# Fitting a helical minibinder to methylated-DNA--protein-cysteine methyltransferase

This site on methylated-DNA--protein-cysteine methyltransferase, a DNA repair enzyme, posed a problem of mixed chemistry. Nonpolar helical side chains lay among arginines, lysines and polar loops, so a binder had to cover a greasy surface while accommodating the charges around it.

Target sequence: MPAYFYESILGEICIAENNGEITNVYFPNEKLSLDMEIAEAPILKEANNQLQSYLKGQLKEFSLPLNPKGTEFMKKVWIALCEIPYGETASYKDIAEKIGSPKAARAVGLANNRNPIPIIIPCHRVIGKNGSLIGYGGGLELKKTLLSIEER

Starting minibinder, 71 residues: MKIELTLSELRKFSEEQQENYLSKYGRPDMVINILALIDEVPESEEYLVIIEETDSKDPKDAYKITAKKLN

Computed backbone of the complex, before any changes:
């Protein structure tokens, strides 16, 4: 699985792909996959270009092929996250209703917290009923940074 | 080892107990899937949750969790 490290205002991040599709984004100090091979595949370079433009406030929508690994339920959640517009937020209940599983908000929250492609799949746009920012690999500061970028 | 539990049996426990019990055996992804079933499947339907030992030498894959619709 090709992966490469990139410098950013968030620190050193790692982007991984498989067969030309993005599979993972890792924040600094996150546990990496044992199957990684350090190689800058062309799609990784493109993903980083879009990521850097997003972090500068210059890109509002990612255009990348994604293949996050998970169950069909988890994939439904992550697809629904991608439909939250830039600069907007949604609750776990909003997502549960959108995927046709209105009673499954706790499972939605757990799936959101296990998003393998943060930023690109915008799990930072989902907040708890009380406005909680918990559940982001980089912590509350990172989630606040991403939301602040989108408020411009 | 093989453990079989219905959704009806699992629903007798609190949400925290369900999560803790399933997490003893399943990877997080499968636990999330079963929790979604517990919450969404109407009481008129029944599933059997099956926890089995595998042949895997990887401790993370020592067990698998599957679900089978009964009616």
């Amino acid at each position: 699985m090709p992966a490469y490290f990139y410098e950013s205002i968030l620190g050193e991040i790692c982007i991984a792909e498989n067969n030309g599709e993005i599979t993972n984004v890792y924040f600094p100090n996150e546990k990496l996959s044992l199957d990684m091979e350090i190689a800058e595949a062309p799609i990784l370079k493109e993903a980083n270009n879009q990521l850097q433009s997003y972090l500068k406030g210059q890109l509002k929508e990612f255009s990348l092929p994604l293949n996050p690994k998970g169950t069909e339920f988890m994939k439904k959640v992550w697809i629904a996250l991608c439909e939250i517009p830039y600069g907007e937020t949604a609750s776990y209940k909003d997502i549960a209703e959108k995927i046709g599983s209105p009673k499954a908000a706790r499972a939605v929250g757990l799936a959101n917290n296990r998003n393998p492609i943060p930023i690109i799949i915008p799990c930072h746009r989902v907040i708890g009923k009380n406005g909680s920012l918990i559940g982001y690999g980089g912590g509350l500061e990172l989630k606040k940074t991403l939301l602040s970028i989108e408020e411009r | 080892m093989k453990i079989e539990l219905t959704l009806s049996e699992l629903r007798k426990f609190s949400e925290e107990q369900q999560e803790n019990y399933l997490s003893k055996y399943g990877r997080p992804d499968m636990v999330i899937n079963i929790l979604a079933l517990i919450d969404e499947v109407p009481e008129s339907e029944e599933y059997l949750v099956i926890i089995e030992e595998t042949d895997s030498k990887d401790p993370k894959d020592a067990y698998k969790i599957t679900a089978k619709k009964l009616n």

All structures here came from modelling, and every effect on binding was predicted by scoring those models, with nothing measured.

The binder initially laid helix 3 across the site. Its I32 and A36 met the target's nonpolar patch around F73, D29 paired with target R114, and E40 reached the target loop from S101 to A104. Target R106 was surrounded by binder L35 and D39, together with E15, Q18 and E19 from helix 2. Each round mutated the incumbent, the best design so far, and was judged against it.

## The R106 flank and the nonpolar patch

Round 1 tried L35→G, which ranked worse. The leucine, in binder helix 3, had rested against target R106, and without it the model could not place the binder with confidence. Glycine offers nothing to an arginine's aliphatic stem and tends to loosen helices, so either effect may have contributed.

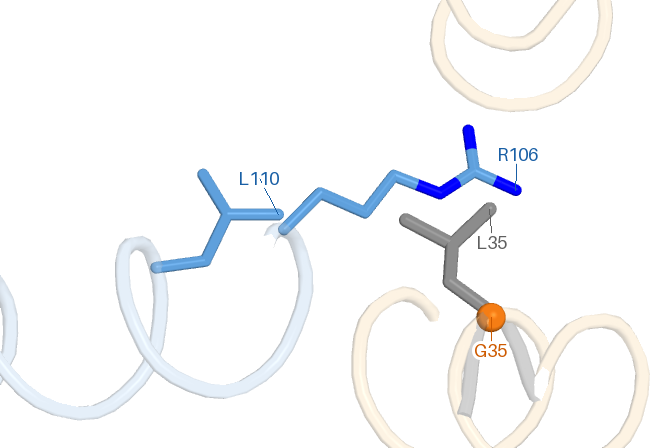
L35→G overlaid on the earlier design's pose near target R106 and L110, with the old side chain gray, the new one orange and target residues blue. The close-ups each come from a single predicted structure, whose polar contacts are dashed; only those that persist from model to model count as bonds in the text.

In round 2, D39→I was inferior by the score. A helical turn beyond L35, the aspartate had formed a salt bridge with target R106. Isoleucine cannot pair with that charge, which probably explains why no reliable pose emerged.

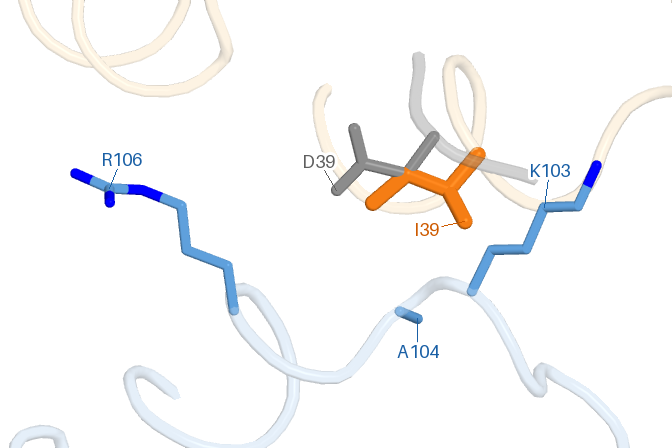
D39→I beside target K103, A104 and R106.

Round 3 combined P28→D with I32→D and ranked worse. Binder P28 had leaned on target R114, while I32 had nestled among target F73, M74, A107 and L110. The variant's placement was uncertain. A carboxylate on that nonpolar patch looked costly, but this round could not separate the mutations.

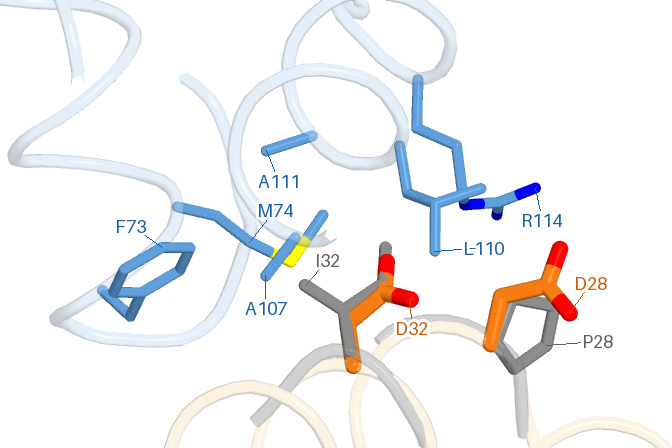
P28→D and I32→D overlaid on the earlier design's pose, with target F73, M74, L110 and R114.

## The target loops and the face between them

With N33→D, round 4 ranked far better and supplied a new incumbent. The asparagine in binder helix 3 had simply lain against T71, in a target loop. Aspartate kept that contact and added a hydrogen bond to the threonine. The two side chains are nearly the same size, so the gain plausibly came from presenting a stronger hydrogen-bond acceptor in the same space.

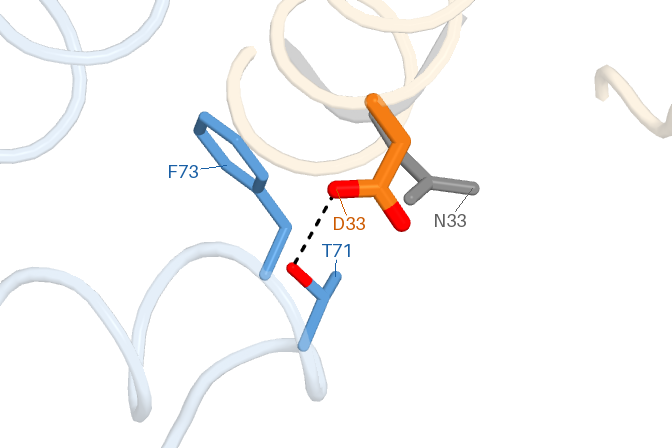
N33→D beside target T71 and F73.

L35→F, in round 5, was far inferior by the score. The ring still touched target R106 and also reached L110, but binder E19 lost its salt bridge to R106, and binder E40 lost its hydrogen bond to the backbone of target A104. The extra bulk seemed to buy nonpolar contact at the expense of polar pairings.

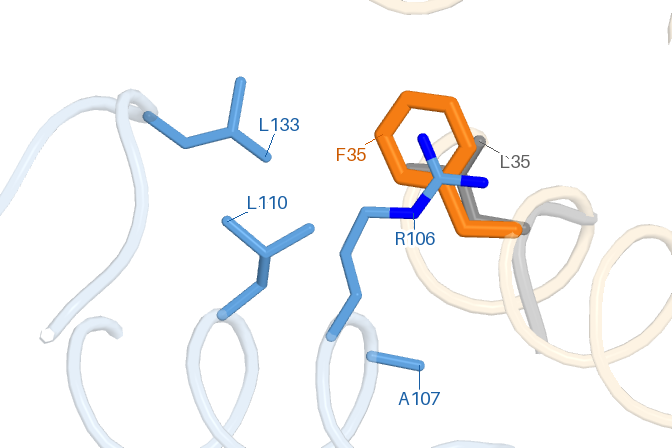
L35→F among target R106, A107, L110 and L133.

Round 6 shortened an acid with E40→D, ranked better, and was carried forward alongside D33. Glutamate had contacted target S101 and K103 and hydrogen-bonded to the backbone of K103 and A104. Aspartate retained all of this except the A104 bond, so the contacts alone did not explain the gain. Perhaps the shorter side chain gave up less freedom in reaching the loop.

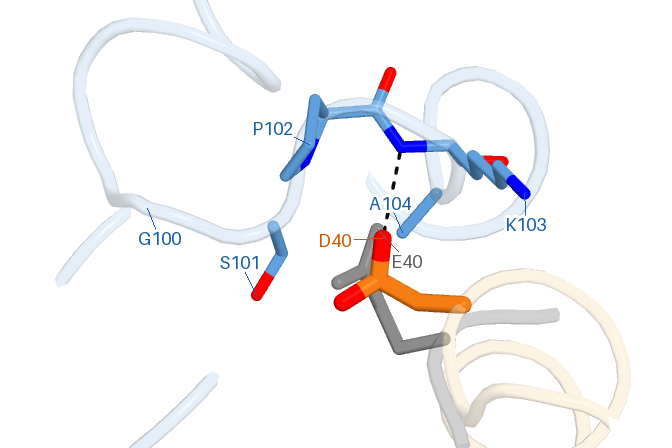
E40→D against the target loop from G100 to A104.

## The nonpolar patch and its borders

Round 7 made I32→D on its own, and the variant ranked far worse. The incumbent's isoleucine touched target F73, M74, A107, L110, A111 and R114, whereas aspartate left the binder without a dependable pose. Even with an arginine nearby, this mostly nonpolar spot apparently could not repay the cost of stripping water from a carboxylate.

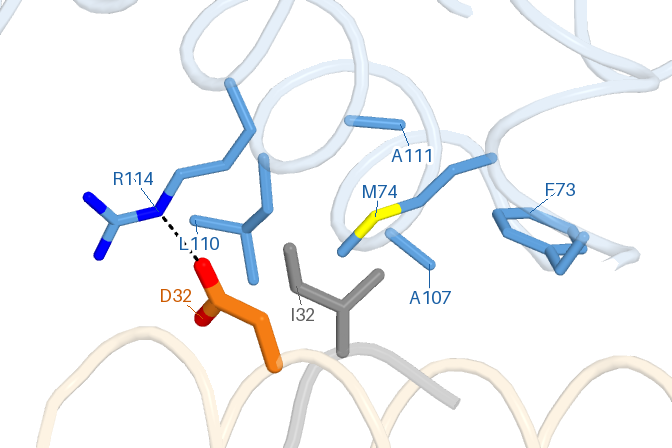
I32→D amid target F73, M74, A107, L110, A111 and R114.

The score placed round 8, L35→Q, far below the incumbent. The leucine's contact with target R106 gave way to an uncertain docking. Glutamine has comparable length and suits helices, which suggested that leucine's branched, nonpolar shape mattered.

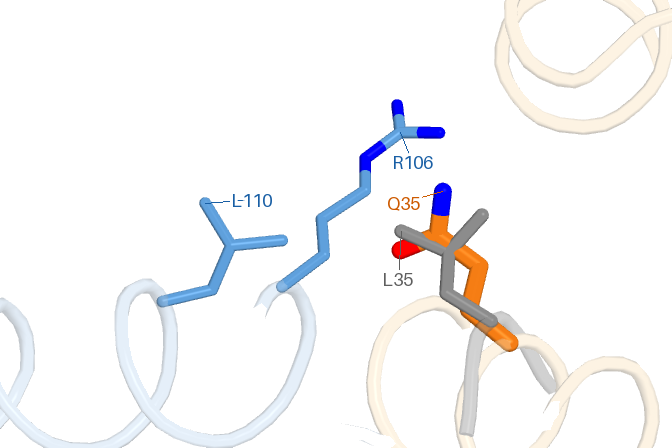
L35→Q near target R106 and L110.

Round 9 paired the reversal D33→N with L35→F and ranked far worse. Asparagine lost the hydrogen bond to target T71 and only grazed T71 and F73. Phenylalanine again met target R106 and L110, and binder E19 again lost its salt bridge. Both changes agreed with earlier single-mutation results, though their shares of this loss were unknown.

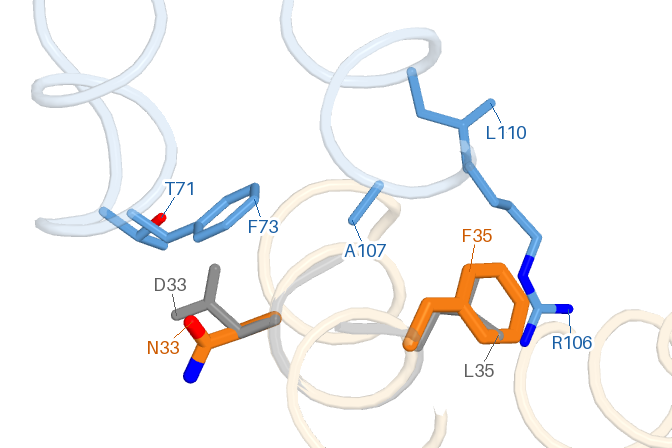
D33→N and L35→F with target T71, F73, R106 and L110.

I32→Y proved far inferior in round 10. Isoleucine had fitted between target F73, L110 and their neighbors, but with tyrosine the model found no convincing arrangement. A long, rigid ring tipped with a hydroxyl was probably too much for that space.

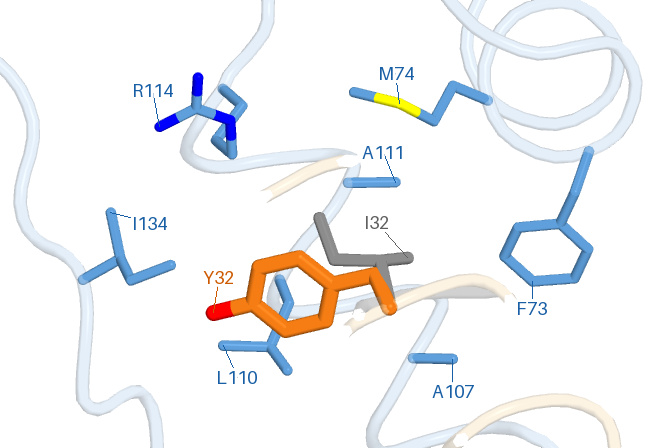
I32→Y overlaid on the earlier design's pose, near target F73, M74, L110 and R114.

## Behind the contact face

Round 11 introduced F13→L and M30→I, and this superior-scoring pair joined D33 and D40 in the incumbent. Neither position, 13 in a binder loop or 30 in helix 3, touched the target consistently before or after. Binder I32 even lost its contact with target M74, so the interface contacts offered no explanation. The binder's own packing may have shifted, and neither mutation could be credited alone.

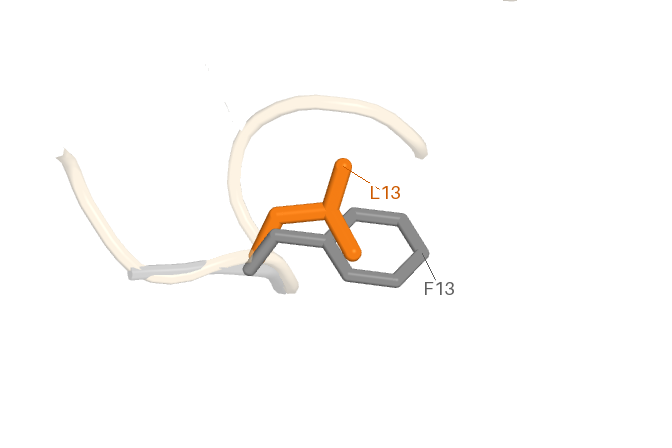
F13→L, with no target residue close enough to be drawn.

## The K103 loop and the target helices beside it

In round 12, D40→S ranked worse. Aspartate had sat against target S101 and K103 and accepted a hydrogen bond from the K103 backbone. Serine lost that bond and merely brushed S101, K103 and A104, presumably because it was too short and lacked the charge.

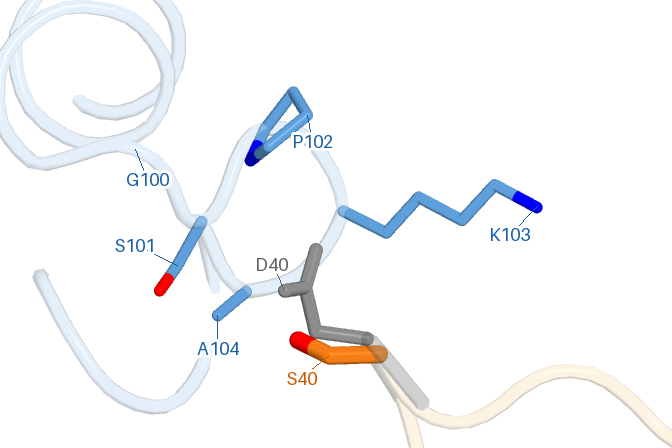
D40→S beside target S101, K103 and A104.

Round 13 put a larger residue there, D40→Y, and came out far inferior. Tyrosine kept the contact with target S101 but gave up K103 and its backbone bond. Binder I32 regained target M74, which did not compensate. Taken with the glutamate and serine results, this suggested that the loop suited a short carboxylate.

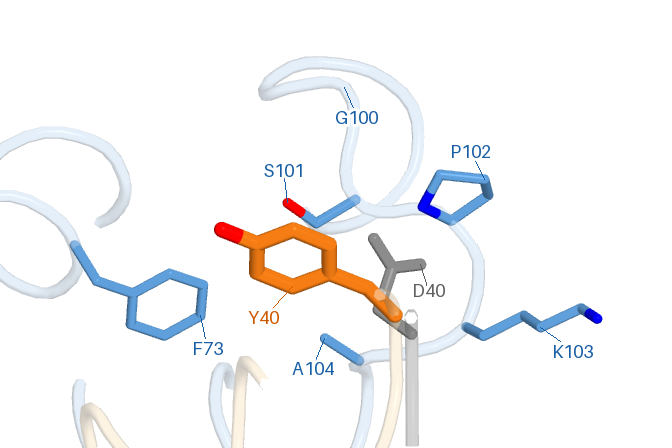
D40→Y near target F73 and the loop from G100 to A104.

Round 14 repeated I32→Y, now in the presence of L13 and I30, and it ranked far worse. Isoleucine's contacts with target F73, A107, L110, A111 and R114 gave way to a pose that could not be trusted. The changes behind the face had apparently made no room for the ring.

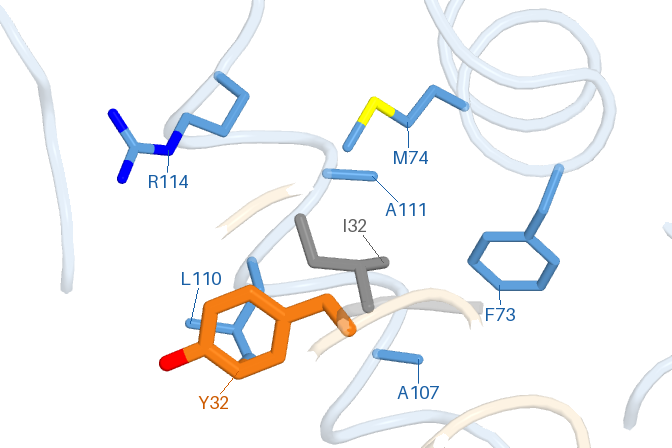
I32→Y amid target F73, A107, L110, A111 and R114.

A36→V, in round 15, was inferior by the score. The alanine in binder helix 3 had touched target F73, and valine added A104, but binder I32 lost target A111 and R114. The larger, branched side chain may have propped up the helix and unseated the isoleucine.

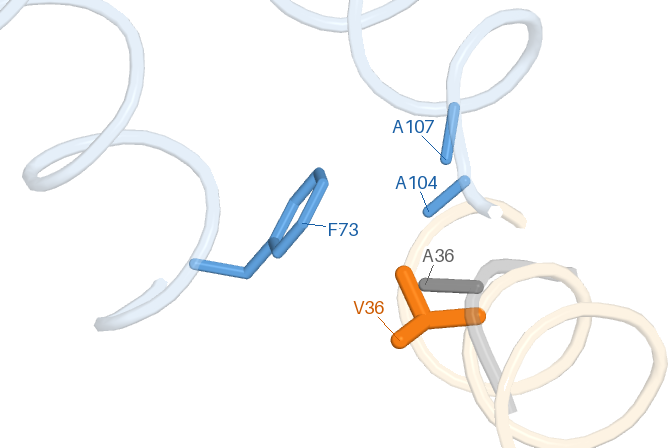
A36→V with target F73, A104 and A107.

Round 16 tested D39→F, which ranked far worse. The salt bridge to target R106 was removed and the binder's position became unreliable. Aromatic rings can stack on arginine, but here phenylalanine, like isoleucine before it, seemed no substitute for a negative charge.

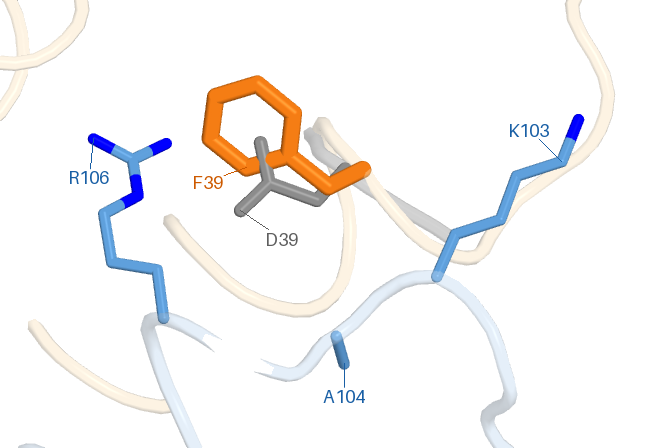
D39→F overlaid on the earlier design's pose, near target K103, A104 and R106.

Round 17 joined I32→Y to the reversal D40→E and was far inferior to the incumbent. Isoleucine had covered the target's nonpolar patch and aspartate had held the K103 loop, but the variant had no trustworthy pose in which to assess their replacements. Tyrosine alone had caused a large drop, so the glutamate's contribution remained unclear.

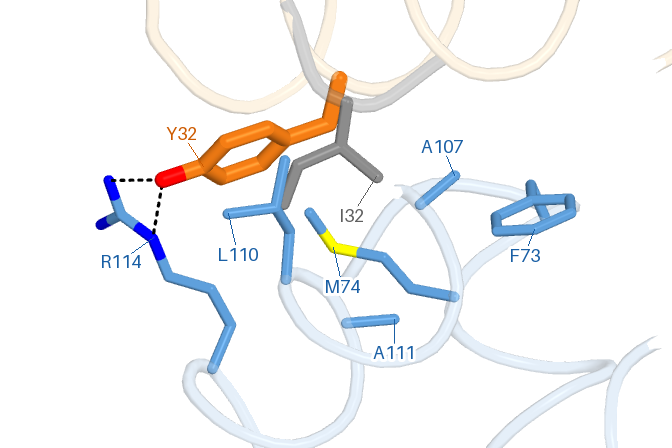
I32→Y beside target F73, L110 and R114.

## The assembled interface

The best design overall came from round 11 and carried F13→L, M30→I, N33→D and E40→D. It ranked far better than the start, and its interface was predicted with confidence.

Final sequence: MKIELTLSELRKLSEEQQENYLSKYGRPDIVIDILALIDDVPESEEYLVIIEETDSKDPKDAYKITAKKLN

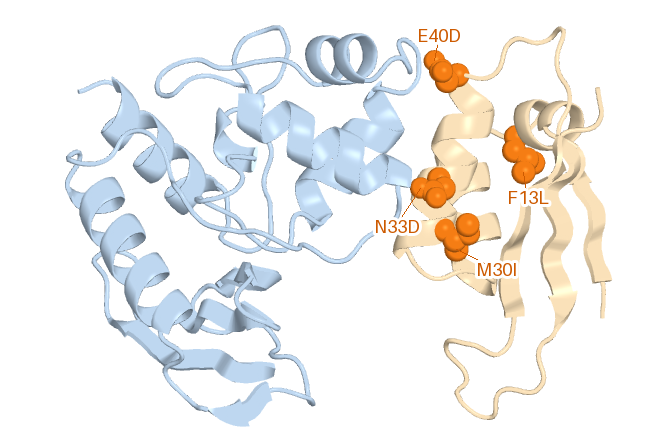
The whole final complex, with the target pale blue, the binder pale orange and side chains that differ from the start as orange spheres.

## What the target wants

The predictions favored a binder helix with a compact nonpolar center and short acids around it. At the center, they preferred isoleucine at 32 on the target's F73 and L110 patch, leucine at 35 against R106, and a small alanine at 36 over F73. Around it, they preferred aspartate at 33 for target T71, at 39 for R106, and at 40 for the K103 backbone. L13 and I30 were favored as a pair, for reasons unresolved.

Binder E15, Q18 and E19 also engaged target R106, and D29 paired with R114, but none was varied. Binder K60 lay near the like charge of target K31, a possible liability that went untested.

The predictions argued against an acid or tyrosine at 32, glycine, glutamine or phenylalanine at 35, added bulk at 36, and replacing the aspartate at 33, 39 or 40 with any of the alternatives tried. Larger side chains sometimes reached more of the target, but the modelled interface did better when its existing polar pairings and close fit were preserved.